The target is a type II toxin-antitoxin system RelE/ParE family toxin.

Target sequence: MSGTWSLELTPRVFKQLKKLDKPVARRVLDELEKLVDSEYPQSHCKALTGNYSGLWRYRVGSYRVILDIDQGKLVLLALEVGHRSTNHR

Starting nanobody, numbered sequentially along the chain: EVQLVESGGGVVQPGGSLRLSCAASGFTLSGKRMSWVRQAPGKGPEWVSSIWVEFDYAMYADSVKGRFTISRDNSKNTLYLQMNSLRPEDTALYYCAKDAHRGNPDDRSSQGTLVTVSS

Modelled complex:
């Protein structure tokens, strides 16, 4: 099947997006949907280390999204959305 | 039990309009990405439009942009597709789906509603 990734949001991420101004939340969603449609989603993300080993970071303007990228199921699962300065740990 | 029931299809001349409905039960539309998918005779499923309901964020296939509008009424738990300026190539079985999107239109799990555009 041609690169058919799915975007999934955890309840945590849904709550985090609801707290953002609507235009910001829509921009984050727009960029995540574009990431899902790209040929190689991982190439746009940074692999994380330490306590986040096995996860990925995707930047959207002043925000970052922590992702679980499941190659077997072709699922991008958004686990956390936050302002870049709060996600540095 | 999750159920999706489509309605509003029919036969219409080119240039005409139809409004499709998708009544959902067993889950609420809010908190979901909902989609319209169509399947023409002898063809595979084709994604038409999606909406992240909570954020009112809609996306459309290039072939329908400017002609179709996805919407919903959360109090009726119902998804809609307003189809304007219909063309013969829009002829298809239309169905709604949970979690389908541009890169992965889901297989049909409901009856759908047939739209036929012919003179």
């Amino acid at each position: 099947m041609s690169g058919t990734w799915s975007l999934e949001l955890t309840p945590r991420v849904f709550k985090q997006l609801k707290k953002l101004d609507k235009p910001v939340a829509r921009r984050v969603l727009d960029e995540l949907e574009k990431l899902v449609d790209s040929e190689y989603p991982q190439s746009h993300c940074k692999a994380l280390t330490g306590n986040y080993s096995g996860l990925w970071r995707y930047r959207v303007g002043s925000y970052r999204v922590i992702l679980d990228i499941d190659q077997g199921k072709l699922v991008l699962l958004a686990l956390e959305v936050g302002h870049r300065s709060t996600n540095h740990r | 039990e999750v159920q999706l029931v489509e309605s509003g299809g029919g036969v219409v001349q080119p240039g005409g309009s139809l409004r499709l409905s998708c009544a959902a039960s067993g889950f609420t539309l809010s908190g979901k990405r909902m989609s319209w998918v169509r399947q023409a005779p002898g063809k595979g499923p084709e994604w038409v439009s999606s909406i992240w309901v909570e954020f009112d964020y809609a996306m459309y296939a290039d072939s329908v942009k400017g002609r179709f509008t996805i919407s919903r009424d959360n109090s009726k738990n119902t998804l809609y597709l307003q189809m304007n300026s219909l063309r013969p190539e829009d002829t298809a079985l239309y169905y709604c789906a949970k979690d389908a999107h541009r890169g992965n239109p889901d297989d049909r799990s409901s009856q759908g509603t047939l739209v036929t555009v012919s003179s």

All structures and binding outcomes described here are computed predictions rather than measurements.

The first mutant, W52M in the binder's CDR2, is predicted to impair binding relative to the starting design. It trades a broad aromatic ring for a slim, flexible side chain. Neither design can be placed reliably on the target, so no contacts explain the difference.

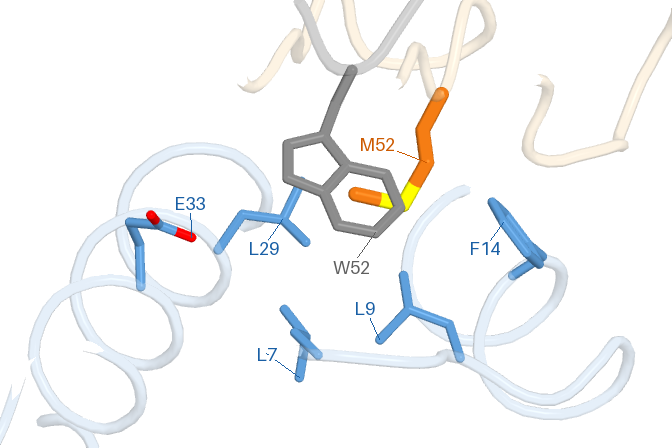
W52M, with the old side chain in gray, the new one in orange, and target Leu7, Leu9, Phe14, Leu29 and Glu33 in blue. Each close-up shows one of several predicted models, with close polar atoms joined by dashes; some don't hold up in repeat predictions, and the text doesn't count them.

G103D and N104K, made together in CDR3, are predicted to destabilize the complex. They put opposite charges side by side and remove a flexible glycine, but the binding mode remains uncertain.

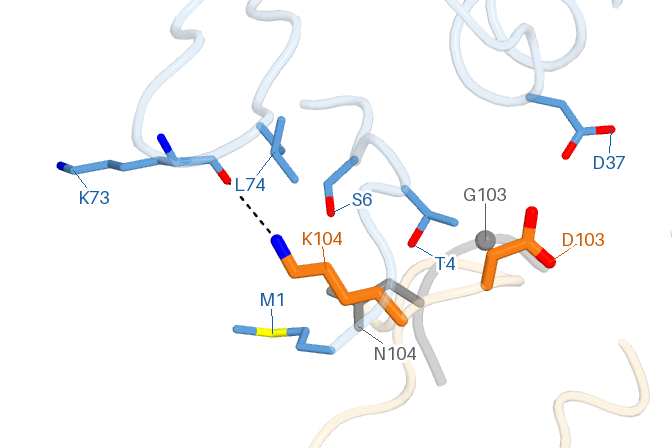
G103D and N104K, with target Met1, Thr4, Ser6, Asp37, Lys73 and Leu74.

With F55Y, predicted binding is weaker. The mutation adds only a hydroxyl to a CDR2 ring, and the model is too uncertain to say what that group meets.

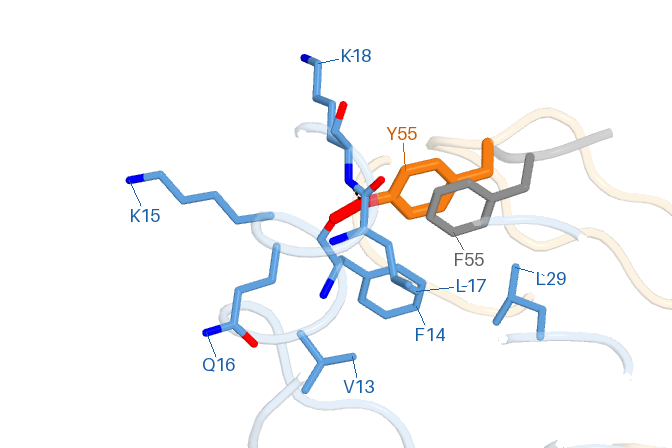
F55Y, with target residues including Phe14, Leu17, Lys18 and Leu29.

H101E is predicted to impair binding. A carboxylate replaces an imidazole in CDR3, again without a dependable interface to interpret.

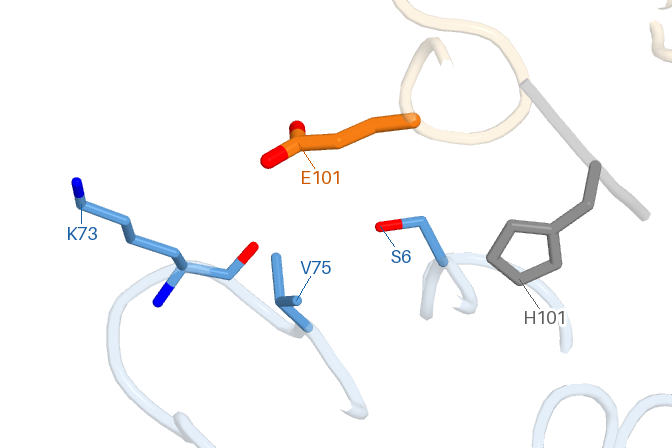
H101E, with the old binder laid onto the new pose beside target Ser6, Lys73 and Val75.

The double mutant E54W and D56V has weaker predicted binding. Exchanging two acidic CDR2 residues for hydrophobic ones does not settle the binder on a site.

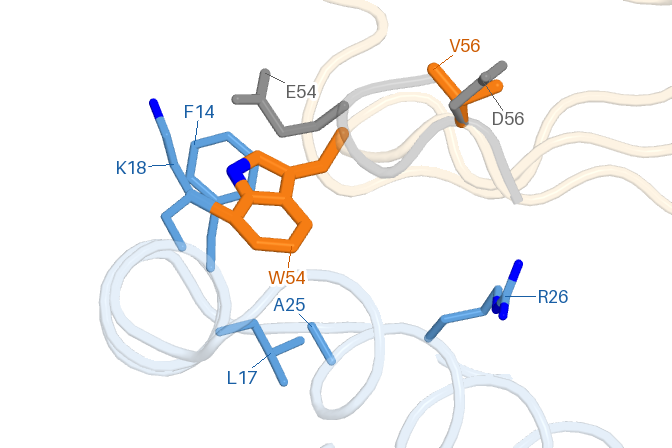
E54W and D56V, with target Phe14, Leu17, Lys18, Ala25 and Arg26.

R33W, at the end of CDR1, is predicted to destabilize the complex. A positive charge gives way to a bulky ring, and neither has an identifiable partner on the target.

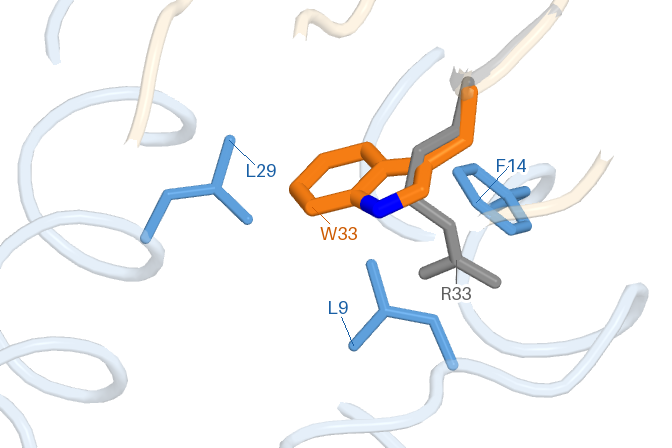
R33W, with the old binder laid onto the new pose beside target Leu9, Phe14 and Leu29.

For R102Y, predicted binding is weaker. This arginine-to-aromatic exchange lies in CDR3 and likewise leaves the binder's position unresolved.

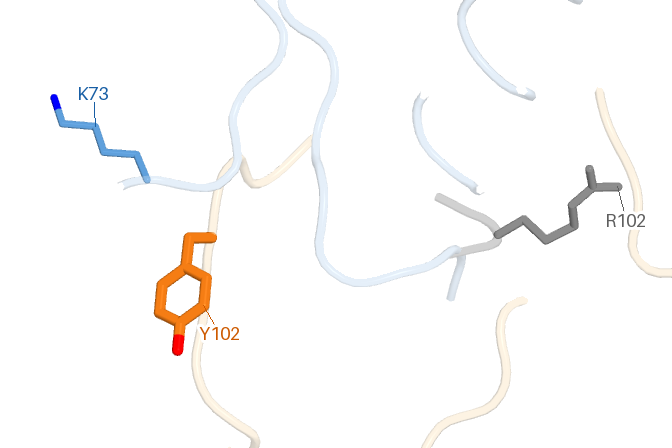
R102Y, with the old binder laid onto the new pose beside target Lys73.

Combining E54R with F55Y is predicted to impair binding. The mutant reverses a CDR2 charge next to the added hydroxyl and yields no trustworthy contacts. The starting design remains the running best.

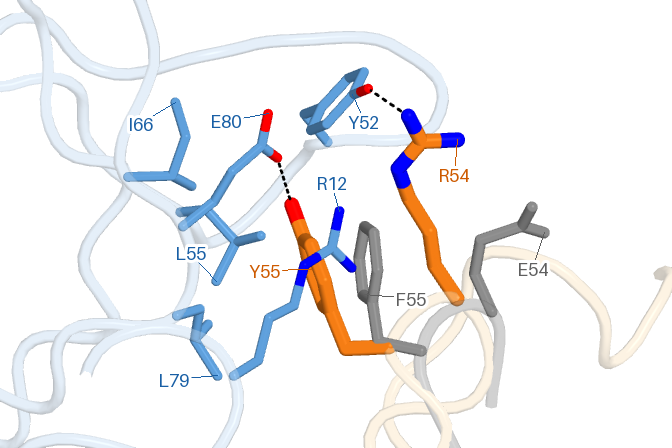
E54R and F55Y, with the old binder laid onto the new pose beside target Arg12, Tyr52, Leu55, Ile66, Leu79 and Glu80.

G31D in CDR1 and G103N in CDR3 together are predicted to stabilize the complex greatly. The binder now takes a well-defined position. Its Asn103 rests against target Thr4 and hydrogen-bonds to the backbone of target Trp5, while its Asp31 only grazes target Phe14. An amide suits the exposed backbone of a loop, and replacing glycines may also make the binder's loops less floppy. Asn103 has the clearer contacts, but neither mutation is tested alone, so the gain belongs to the pair. Both are carried forward in the new running best.

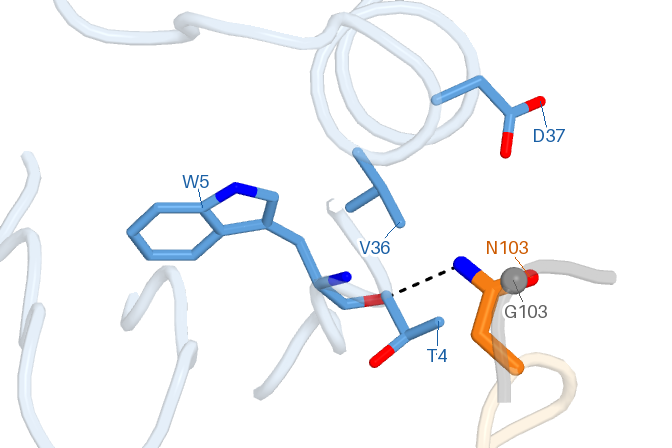
G103N, with target Thr4, Trp5, Val36 and Asp37.

K32H in CDR1 with Y57K in CDR2 leaves predicted binding about the same. Neither side chain at binder position 32 keeps a consistent contact with the target. Binder Tyr57 lies against Arg26, Leu29 and Asp30 on a target helix and hydrogen-bonds to Asp30, whereas Lys57 meets only Asp30, forming a salt bridge. In CDR3, the backbones of Arg102 and Asn103 gain hydrogen bonds to target Ser6, and Asn103 exchanges its bond to the target's Trp5 backbone for one to that of Thr4. The new polar contacts may offset the lost ring packing. Neither mutation is kept from this mutant.

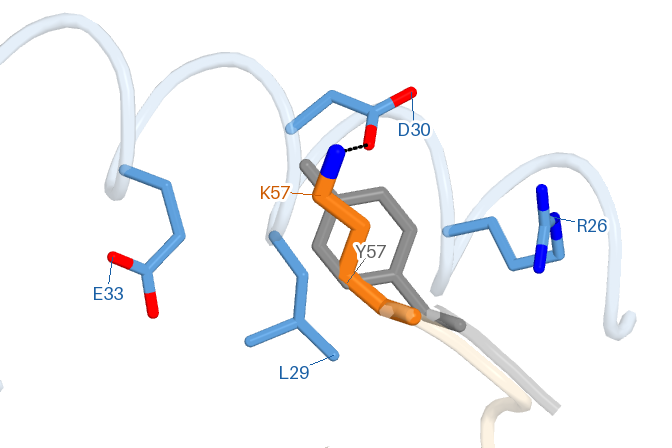
Y57K, with target Arg26, Leu29, Asp30 and Glu33.

M59Y, at the far edge of CDR2, and N103F are jointly predicted to impair binding. Binder Tyr59 keeps the methionine's contact with target Glu33 and adds a hydrogen bond, and binder Arg33 gains a salt bridge to the same glutamate. Binder Phe103 touches target Met1 and Thr4 but cannot make the asparagine's hydrogen bond to the target's Trp5 backbone. Losing that bond may outweigh the additions, although a cost from Tyr59 cannot be excluded. The running best keeps Met59 and Asn103.

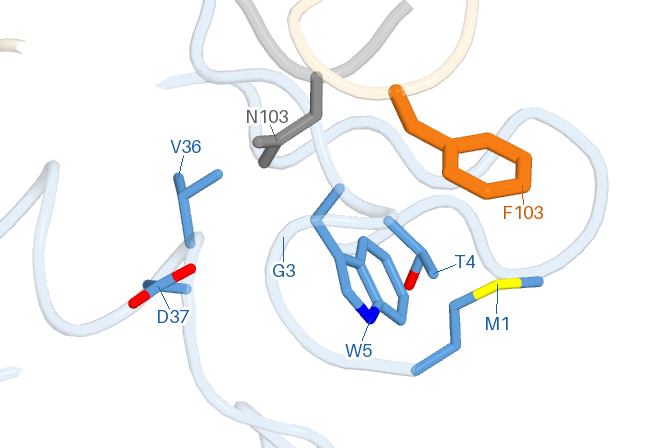
N103F, with target Met1, Gly3, Thr4, Trp5, Val36 and Asp37.

With R102K, predicted binding is essentially unchanged. The lysine reproduces the arginine's salt bridges with target Glu33 and Asp37 and its hydrogen bond to the Glu33 backbone, while binder Asn103 picks up a hydrogen bond to target Asp37. This acidic patch seems to accept either long, positively charged side chain. Arg102 stays in the running best.

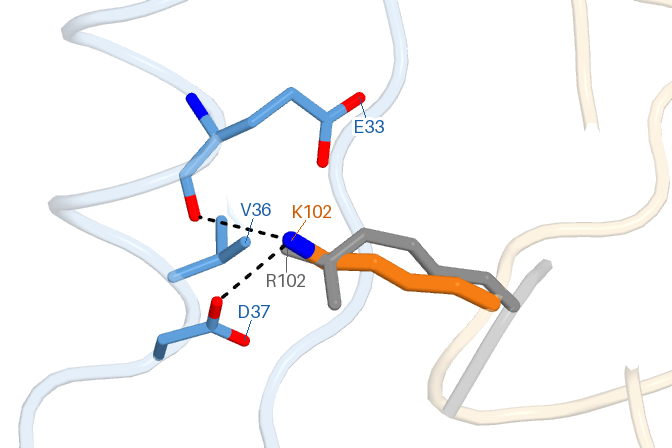
R102K, with target Glu33, Val36 and Asp37.

W52M, now made alongside Asp31 and Asn103, is predicted to destabilize the complex severely. In the running best, Trp52 presses against target Leu9 and Leu29 and hydrogen-bonds to target Glu33. With methionine, the binder no longer has a reliable position. Methionine is hydrophobic but offers neither a flat ring nor a side-chain hydrogen-bond donor, which suggests that hydrophobicity alone is not enough here. The mutation is discarded.

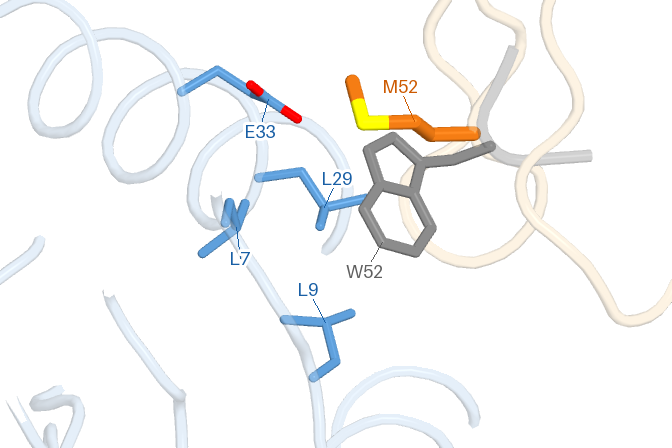
W52M, with the mutant laid onto the earlier design's pose beside target Leu7, Leu9, Leu29 and Glu33.

Pairing K32H with E54Y is predicted to improve binding. Binder Glu54 contacts target Phe14 and Lys18 and forms a salt bridge with target Lys22. Tyr54 gives up that bridge and the Phe14 contact but lies against both lysines, preserving the hydrogen bond from its own backbone to Lys22. A ring can cover the hydrocarbon stems of lysines, which may be worth more than an exposed charge pair. Binder His32 brushes target Phe14, where Lys32 has no lasting contact, and binder Arg33 gains a salt bridge with target Glu33. The contacts change more at position 54, but no mutant isolates either mutation. Both enter the running best.

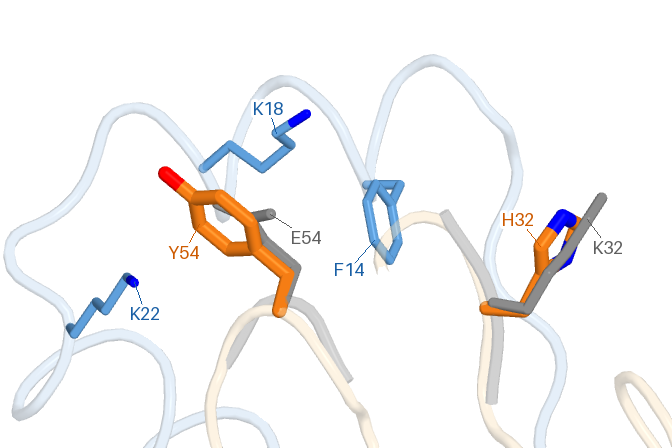
K32H and E54Y, with target Phe14, Lys18 and Lys22.

With W52Y, predicted binding is stronger. Tyr52 retains the tryptophan's contacts with target Leu9 and Leu29 and its hydrogen bond to target Glu33, and it also packs against target Phe14 and Glu33. Binder His101 changes partners, dropping hydrogen bonds to target Ser6 and Glu8 to rest on target Leu7 and bond to Glu33, while binder Arg33 loses its salt bridge to that glutamate. Tyrosine still combines a ring with a donor, and its smaller size may let it fit this patch more snugly. W52Y is carried forward.

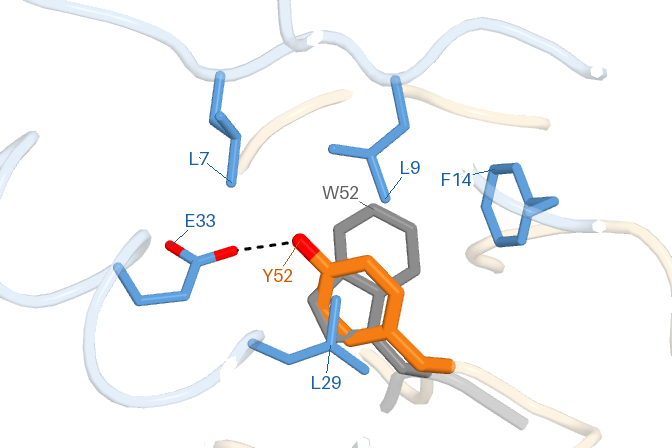
W52Y, with target Leu7, Leu9, Phe14, Leu29 and Glu33.

Y52R is predicted to impair binding sharply. Without the tyrosine against target Leu9, Phe14, Leu29 and Glu33, the binder cannot be placed with confidence. Arginine could in principle pair with the glutamate, but it would bring a charge into largely nonpolar surroundings. Like methionine, it also lacks the aromatic ring that this position appears to need. The running best retains Tyr52.

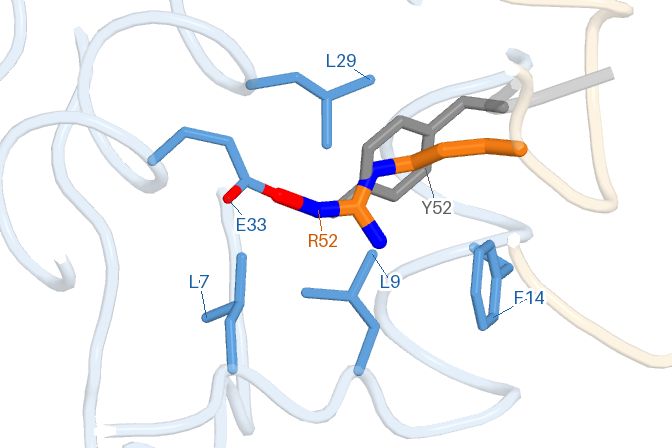
Y52R, with target Leu7, Leu9, Phe14, Leu29 and Glu33.

R33G together with N103H makes predicted binding much weaker. In the running best, Arg33 hydrogen-bonds to the backbone of target Leu7, while Asn103 sits against target Gly3 and bonds to the target's Trp5 backbone and to Asp37. The mutant has no dependable binding mode. Glycine has no side chain to reach the target's strand, and histidine may not match the amide's bonding geometry, so either mutation or both could be responsible. Neither is kept.

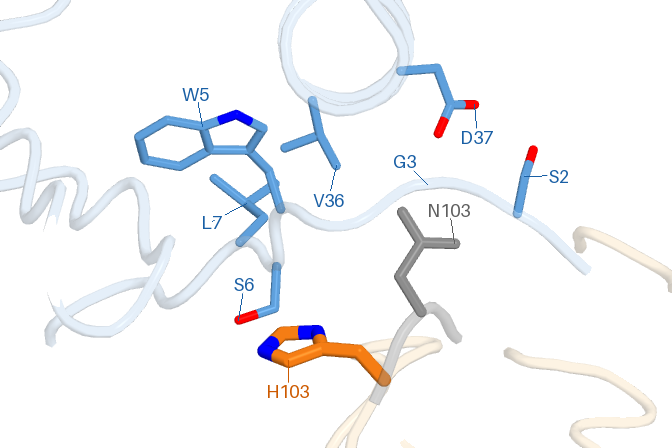
N103H, with the mutant laid onto the earlier design's pose beside target residues including Gly3, Trp5, Leu7 and Asp37.

The best design overall carries G31D, K32H, W52Y, E54Y and G103N. Its interface is confidently modelled, and its predicted binding is far stronger than that of the starting design.

Final sequence: EVQLVESGGGVVQPGGSLRLSCAASGFTLSDHRMSWVRQAPGKGPEWVSSIYVYFDYAMYADSVKGRFTISRDNSKNTLYLQMNSLRPEDTALYYCAKDAHRNNPDDRSSQGTLVTVSS

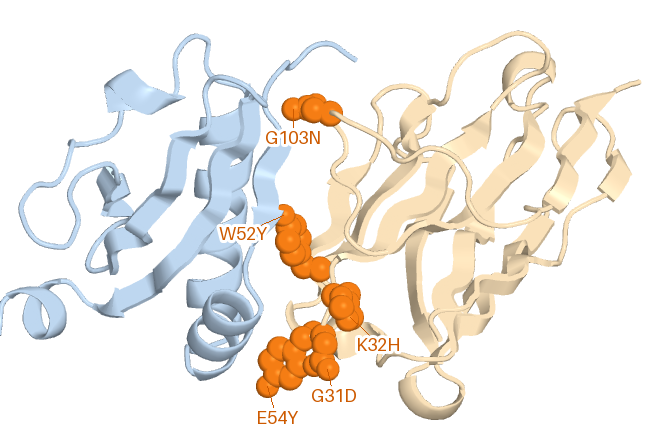
The whole final complex, with the target in pale blue, the binder in pale orange and the side chains that differ from the start as orange spheres.

Against this target, the predictions favor an aromatic CDR2 covering the helices and the adjoining strand. Binder position 52 does best with a ring that can donate a hydrogen bond, tyrosine ahead of tryptophan, to meet target Leu9, Phe14, Leu29 and Glu33. Binder Phe55 lies against target Phe14, Leu17, Lys18, Ala25 and Leu29. Around it, binder Tyr54 covers target Lys18 and Lys22, and binder Tyr57 covers target Arg26, Leu29 and Asp30, though lysine at 57 is tolerated alongside K32H.

The favored polar contacts come from the other two loops. A positive side chain at binder position 102, arginine or lysine, pairs with target Glu33 and Asp37, and in the final design binder Asp31 pairs with target Lys18. Binder Arg33 and Asn103 hydrogen-bond to the target backbone at Leu7 and Trp5 respectively, and binder His101 bonds to target Glu33. The predictions argue most clearly against methionine or arginine at position 52. They also disfavor both mutants that replace Asn103 with a ring, although each carries a second mutation that may account for some or all of the loss.